Designing a minibinder against a lipoprotein

The target is a lipoprotein, possibly a single domain of it: MRWSFFALLGLMSLSAAAPQAIAAEDYAVLIISRERLEVPTNCEIGLYIQDQLAGRLFQEQSTSFNLPAGDVSLRLKLLPGQTPGCLPGLLAPPAQNITLKAGDVRKLRIAQGPDGMYLKPAALEY

The starting minibinder is: PPEEEIRRFLQNQAIQLIIMIKILKENKKKGKGKGKKDLRAIFSFLIFNQIEYYRLRRRLLRQ

Computed backbone of the complex, before any changes:
């Protein structure tokens, strides 16, 4: 009677999480966002993962990656474009290293600090 | 141009595969490899890419 109701709720929750459970079981989800005017440049910001250019972000864009658990090196550089002044060394700090664990959903936002651009933890949207 | 979008899609998938392999190789060097789980993850990624490729191709051909 009441147990059947709780079992149905549990099944619906599991069904809704099934695609995420596959990714959460073996992999982490890394979400990188460039929030409005946090870094107020017209240049694209290049995101490098393991020294590979993995993404390009304009204002208000975000991107996500399904990555294996492990140590991940993240670096930000401005990308050359049609706009003058997009120099890759400008605002380019050293790489940041993070450790991803299986099942992590990690959101980072691009921010500007004293030493240039960096990736800062961000809250997941509810 | 549909050919350019398909080319860009395939390039992005290759980049993501390279990153995956680099992380898995570093894990193996550190003794943190998962054996068959790592192989299954590569197969899952390849299957997902194939599904996304068919979705992209169908969308472009409908236009």
């Amino acid at each position: 009677m009441r147990w059947s109701f709780f079992a149905l709720l549990g099944l619906m929750s599991l069904s809704a999480a099934a695609p995420q459970a596959i990714a959460a079981e073996d992999y982490a989800v890394l979400i990188i966002s460039r929030e409005r005017l946090e870094v107020p440049t017209n240049c694209e910001i290049g995101l490098y993962i393991q020294d590979q250019l993995a993404g390009r972000l304009f204002q208000e864009q975000s991107t996500s990656f399904n990555l294996p658990a492990g140590d991940v090196s993240l670096r930000l550089k401005l990308l050359p474009g049609q706009t003058p002044g997009c120099l890759p060394g400008l605002l380019a700090p050293p790489a940041q290293n993070i450790t991803l664990k299986a099942g992590d959903v990690r959101k980072l936002r691009i921010a500007q600090g004293p030493d240039g651009m960096y990736l800062k933890p961000a809250a997941l949207e509810y | 141009p549909p050919e350019e979008e398909i080319r860009r899609f395939l390039q992005n998938q290759a980049i993501q595969l390279i990153i995956m392999i680099k992380i898995l190789k570093e894990n193996k060097k550190k003794g943190k490899g998962k054996g068959k789980k790592d192989l299954r993850a590569i197969f899952s990624f390849l299957i997902f890419n194939q599904i996304e490729y068919y979705r992209l191709r169908r969308r472009l051909l409908r236009q």

All structures and effects here come from a structure prediction model, and real binding may differ.

What does I15N/E26Q/G35P do to the starting binder? In its first helix, I15 grazes target Q52, L53 and A54, and E26 hydrogen bonds to target Q50. G35, in the second helix, has no steady contact. The combination is predicted to be beneficial and is carried forward. In a shifted pose, N15 hydrogen bonds to target Q52 and the L53 backbone, while Q26 keeps the Q50 bond and adds one to the target's D71 backbone. P35 makes no contact. Amides plausibly suit these exposed strand groups, though no single substitution can take the credit.

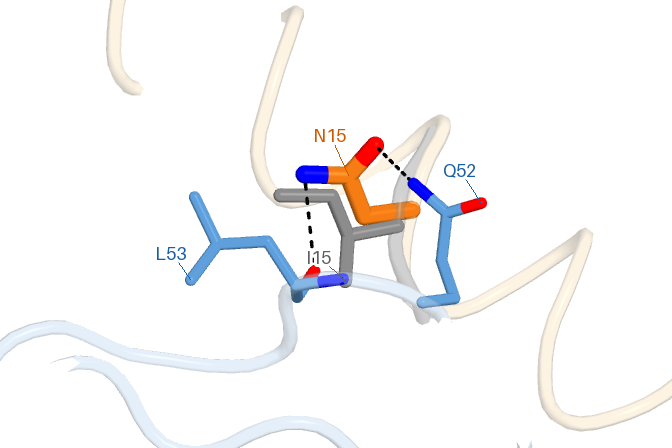
I15N, with the old side chain in gray overlaid on the new pose, the new one in orange, and target Q52 and L53 in blue. Here and below, any dashes link polar atoms that lie close in one sampled model; the text follows the consensus of the predictions, so the two can differ.

How about Q16L/Y54F, at two positions with no steady target contact? This trial is predicted to be neutral and is not kept. L16 rests against target F65 and binder M20 reaches target Y27, while F54 stays clear. The extra hydrophobic contact apparently adds little.

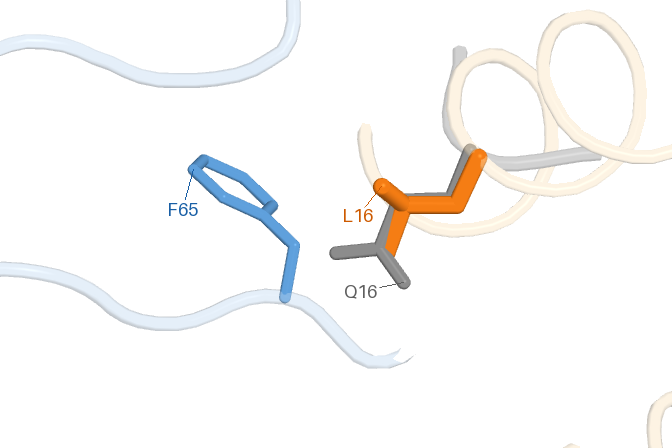
Q16L beside target F65.

What happens with Q26H/F45L, where Q26 bonds to target Q50 and the D71 backbone and F45 has no steady partner? Predicted affinity decreases. The pose shifts, H26 bonds to D71 but lets go of Q50, and L45 remains unengaged. Glutamine may be better shaped to bridge the two target residues.

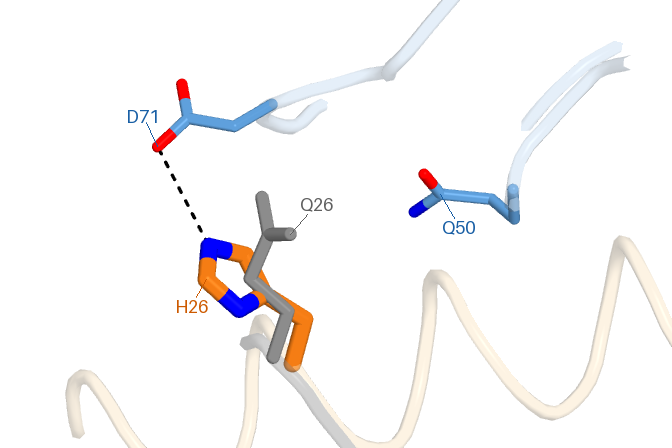
Q26H with target Q50 and D71.

What follows from I23Q/L24G/K30H? I23 sits against target Q50, L67, P68 and V72, L24 touches P68, and K30 forms a salt bridge with target D71. Predicted affinity decreases sharply, and the binder can no longer be placed reliably. Losing hydrophobic cover, losing a charge pair and putting glycine in a helix could all contribute.

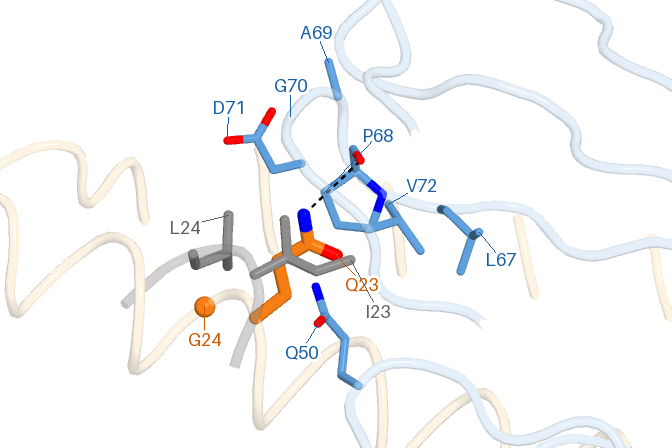
I23Q and L24G near target Q50, L67, P68 and V72.

And I6E/F45I, which replaces two residues that make no lasting contact? Predicted affinity increases greatly, making this the best design so far. E6 stays off the target, but I45 settles against target Y27, N66 and L67. As the pose shifts, binder Q16 bonds to the target's N66 backbone, K32 pairs with target D71, and R40 meets target D26, which loses its salt bridges to binder K34 and K37. Branched isoleucine may fit where phenylalanine and leucine do not, although I6E could also matter.

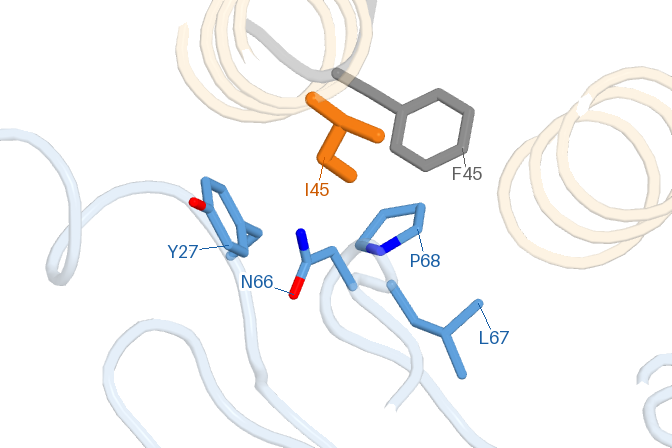
F45I with target Y27, N66, L67 and P68, the old binder overlaid on the new pose.

How does A41N/F48K fare? A41 now lies against target P68, and F48 brushes target Y27 and N66. The pair is predicted to be strongly deleterious. N41 bonds to the target's D26 backbone and K48 touches N66, but binder R40 loses its contact with D26, S44 its hydrogen bond there, and K32 its salt bridge. A larger residue at 41 may unseat the second helix.

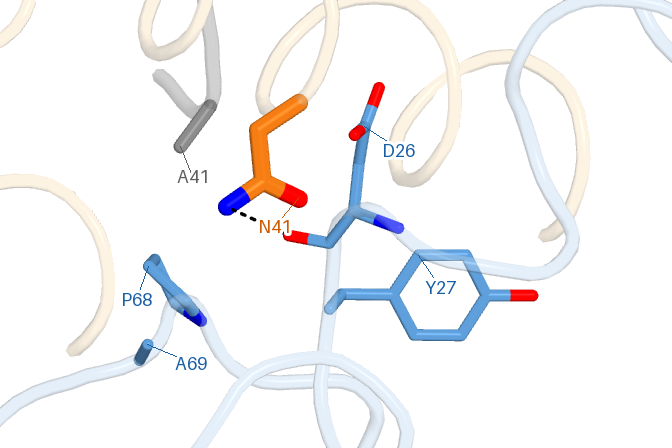
A41N among target D26, Y27, P68 and A69.

What about K25A/A41N/Y54R, in which only A41 touches the target, at P68? Again there is a large decrease in predicted affinity. N41 leans on target Y27 and binder K37 regains target D26, but the same R40, S44 and K32 interactions disappear. Since A25 and R54 stay off the target, suspicion falls on N41.

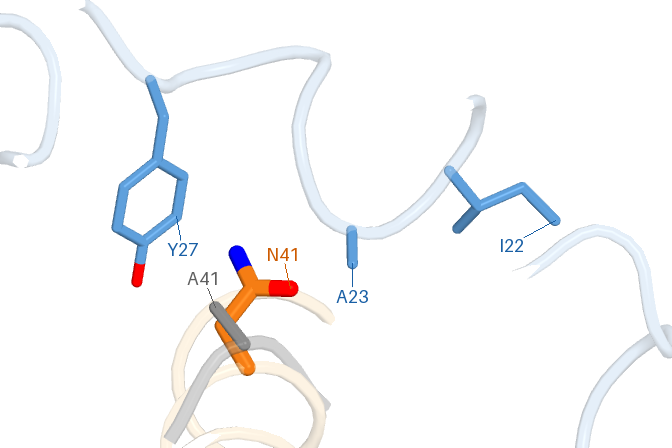
A41N with target I22, A23 and Y27, the old binder overlaid on the new pose.

What is the effect of I19F/S44H? I19 nestles against target I49, Q52 and A54, while S44 bonds to target D26 and touches Y27. The trial is predicted to be strongly deleterious. The binder adopts a different pose, with F19 also reaching target F65 and H44 merely skimming target N66. The rings may be too bulky for the previous arrangement.

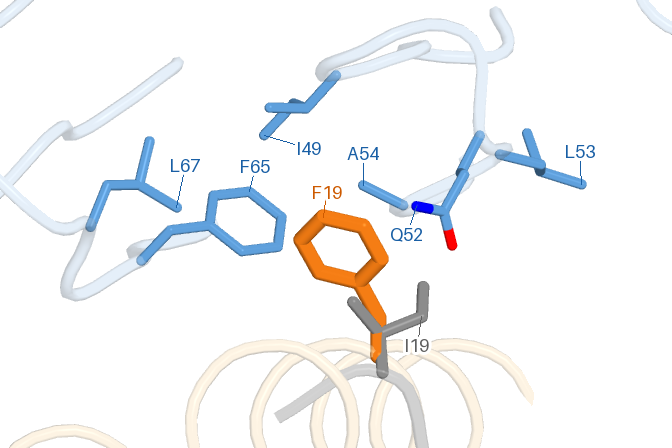
I19F with target I49, Q52, A54 and F65, the old binder overlaid on the new pose.

Where does N12E/A41L lead, given that N12 grazes target A54 and A41 rests on target P68? Predicted affinity decreases steeply. E12 still only grazes A54, and L41 touches target Y27 and P68. Binder R8 gains a salt bridge to target E44, yet the R40, S44 and K32 interactions vanish again. Leucine and asparagine share this pattern, which points to size more than polarity.

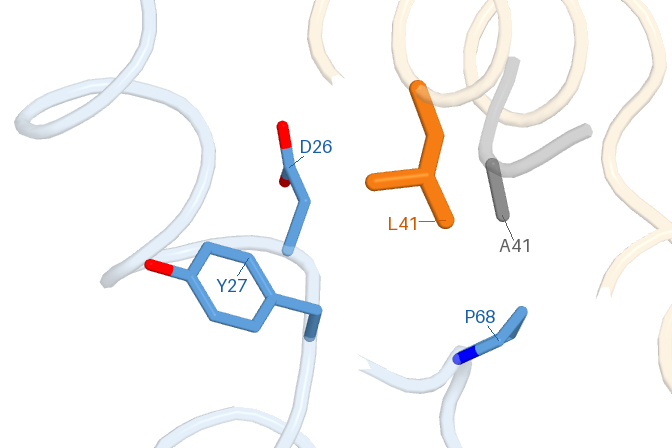
A41L with target D26, Y27 and P68.

What comes of K30E/I45N, where K30 pairs with target D71 and I45 lies on target Y27, N66 and L67? It is predicted to be highly deleterious, and no dependable pose emerges. Glutamate would probably repel D71, and asparagine would offer the Y27 and L67 patch little hydrophobic surface.

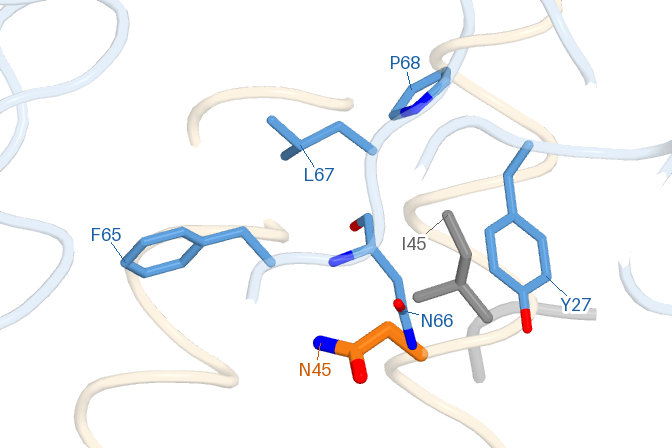
I45N overlaid on the earlier pose, near target Y27, N66 and L67.

How does the binder respond to N15Q/S44A? N15 hydrogen bonds to target Q52 and the L53 backbone, and S44 to target D26. The change is predicted to be neutral and is not adopted. Q15 makes only glancing contact, while A44 still sits against target D26 and Y27. These hydrogen bonds seem dispensable, and smallness may be what counts at 44.

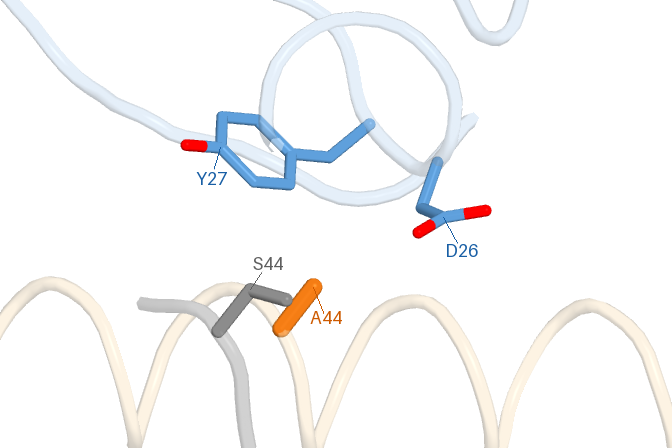
S44A beside target D26 and Y27.

What does Q16L/I19W do, with Q16 bonded to the target's N66 backbone and I19 against target I49, Q52 and A54? Predicted affinity decreases greatly, leaving the binder's placement uncertain. Tryptophan may overfill the site at 19. Q16L, part of a neutral trial earlier, also now removes a hydrogen bond that the earlier pose lacks.

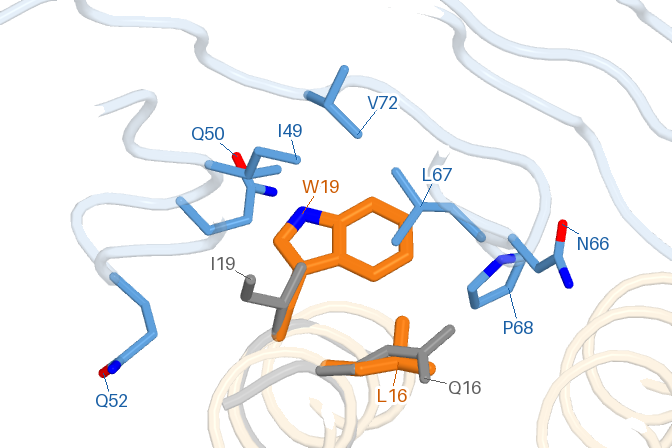
I19W and Q16L overlaid on the earlier pose, near target I49, Q52, N66 and L67.

And K22N/F48Q? K22 touches target Q50 and bonds to its backbone, while F48 brushes target Y27 and N66. The pair is predicted to be beneficial and becomes the best design so far. N22 touches Q50 without the bond, and Q48 lies against Y27. Binder Q16 settles onto target F65 and N66 and R8 pairs with target E44, while K32 leaves target D71 and A41 leaves target P68. The gain may come from this broader reseating.

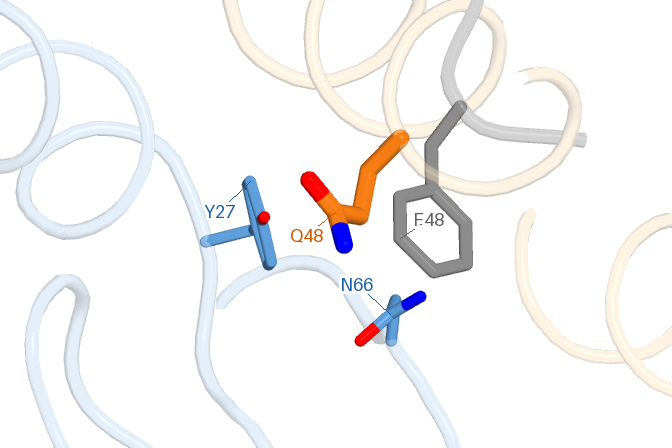
F48Q with target Y27 and N66.

What happens with A41N/Q50A, now that A41 only skims target D26 and the binder's own Q50 has no steady contact? This is predicted to be strongly deleterious. Neither new residue gains a partner. Binder N15 picks up contact with target Q52, but the R8 salt bridge and Q16 packing are lost, suggesting a disturbance that reaches the first helix.

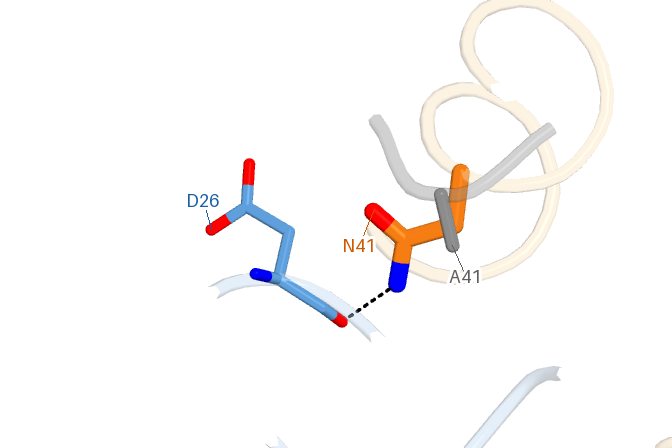
A41N beside target D26.

How about A41N/I47K, with A41 near target D26 and I47 off the interface? Predicted affinity decreases. N41 bonds to the D26 backbone, binder K37 pairs with D26, and K47 stays clear. The R8 salt bridge and Q16 packing disappear again, which may outweigh those gains.

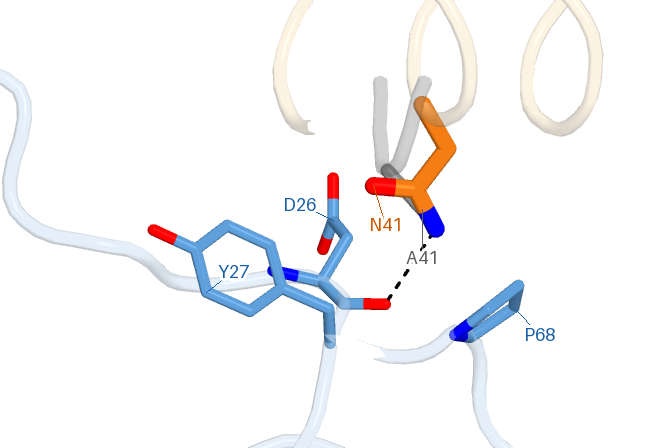
A41N with target D26, Y27 and P68.

What results from Q16L/N22K? Q16 lies on target F65 and N66 and bonds to the N66 backbone, while N22 touches target Q50. The substitutions are predicted to be highly deleterious, with no trustworthy pose. Earlier designs dock with K22, so losing the glutamine is the likelier cause.

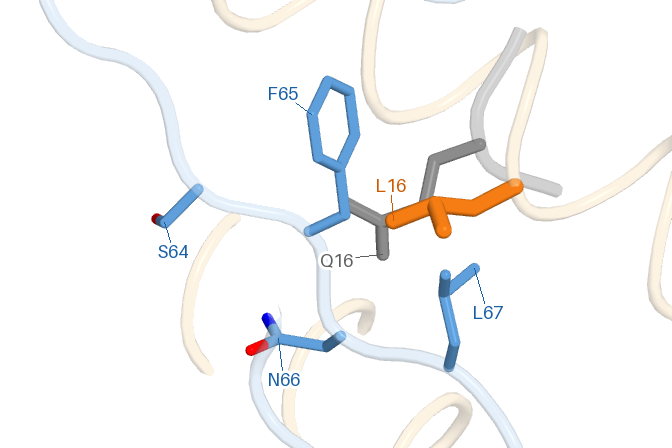
Q16L overlaid on the earlier pose, near target S64, F65, N66 and L67.

How does E4A/N22K/A41N fare, where E4 has no steady contact, N22 touches target Q50 and A41 grazes target D26? Predicted affinity decreases sharply. K22 and N41 bond to the backbones of Q50 and D26 respectively, and A4 stays clear. These contacts do not explain the result, though it matches the other trials that enlarge residue 41.

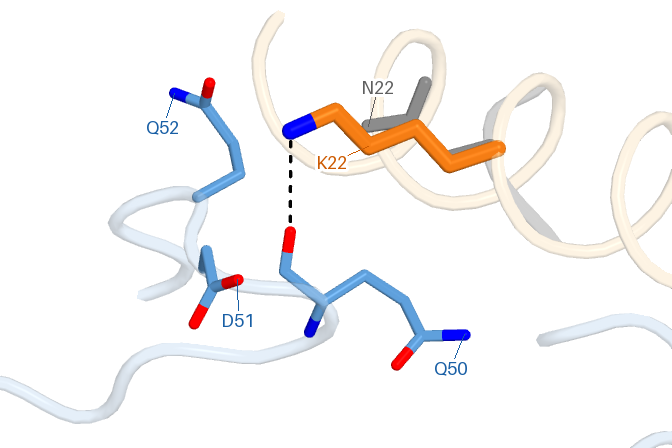
N22K with target Q50, D51 and Q52.

The best design overall carries I6E/I15N/K22N/E26Q/G35P/F45I/F48Q, with a confidently modelled interface and much higher predicted affinity than the start: PPEEEERRFLQNQANQLIIMINILKQNKKKGKGKPKKDLRAIFSILIQNQIEYYRLRRRLLRQ

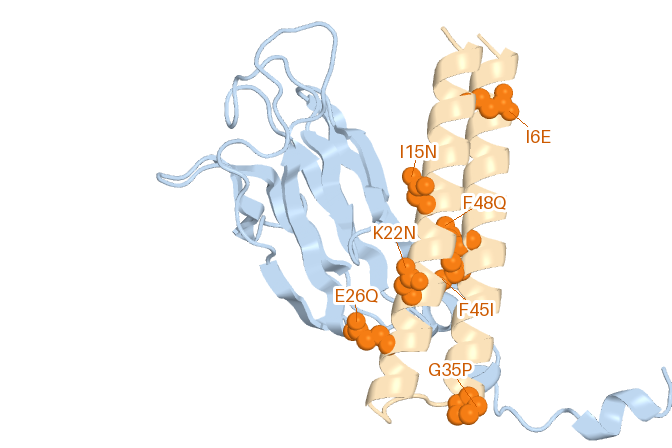
The final complex, with the target in pale blue, the binder in pale orange and side chains that differ from the start as orange spheres.

The predictions favor a first helix that covers target I49, A54, L67, P68 and V72 with medium-sized hydrophobic residues, here I19, M20, I23 and L24. Around them, they favor amides that reach the target's backbone, especially Q16 at target N66 and probably Q26 at target D71, while position 15 looks more tolerant. Positive charges at binder 8 and 30 complement target E44 and D71.

On the second helix, they favor isoleucine at 45 against target Y27 and L67, alanine at 41, and serine or alanine at 44. Q48 is favored in combination with N22. They argue against aromatic rings at 19, larger residues at 41 or 44, polar residues at 23 or 45, glycine at 24 and a negative charge at 30, although each of these lessons rests on substitutions made in groups.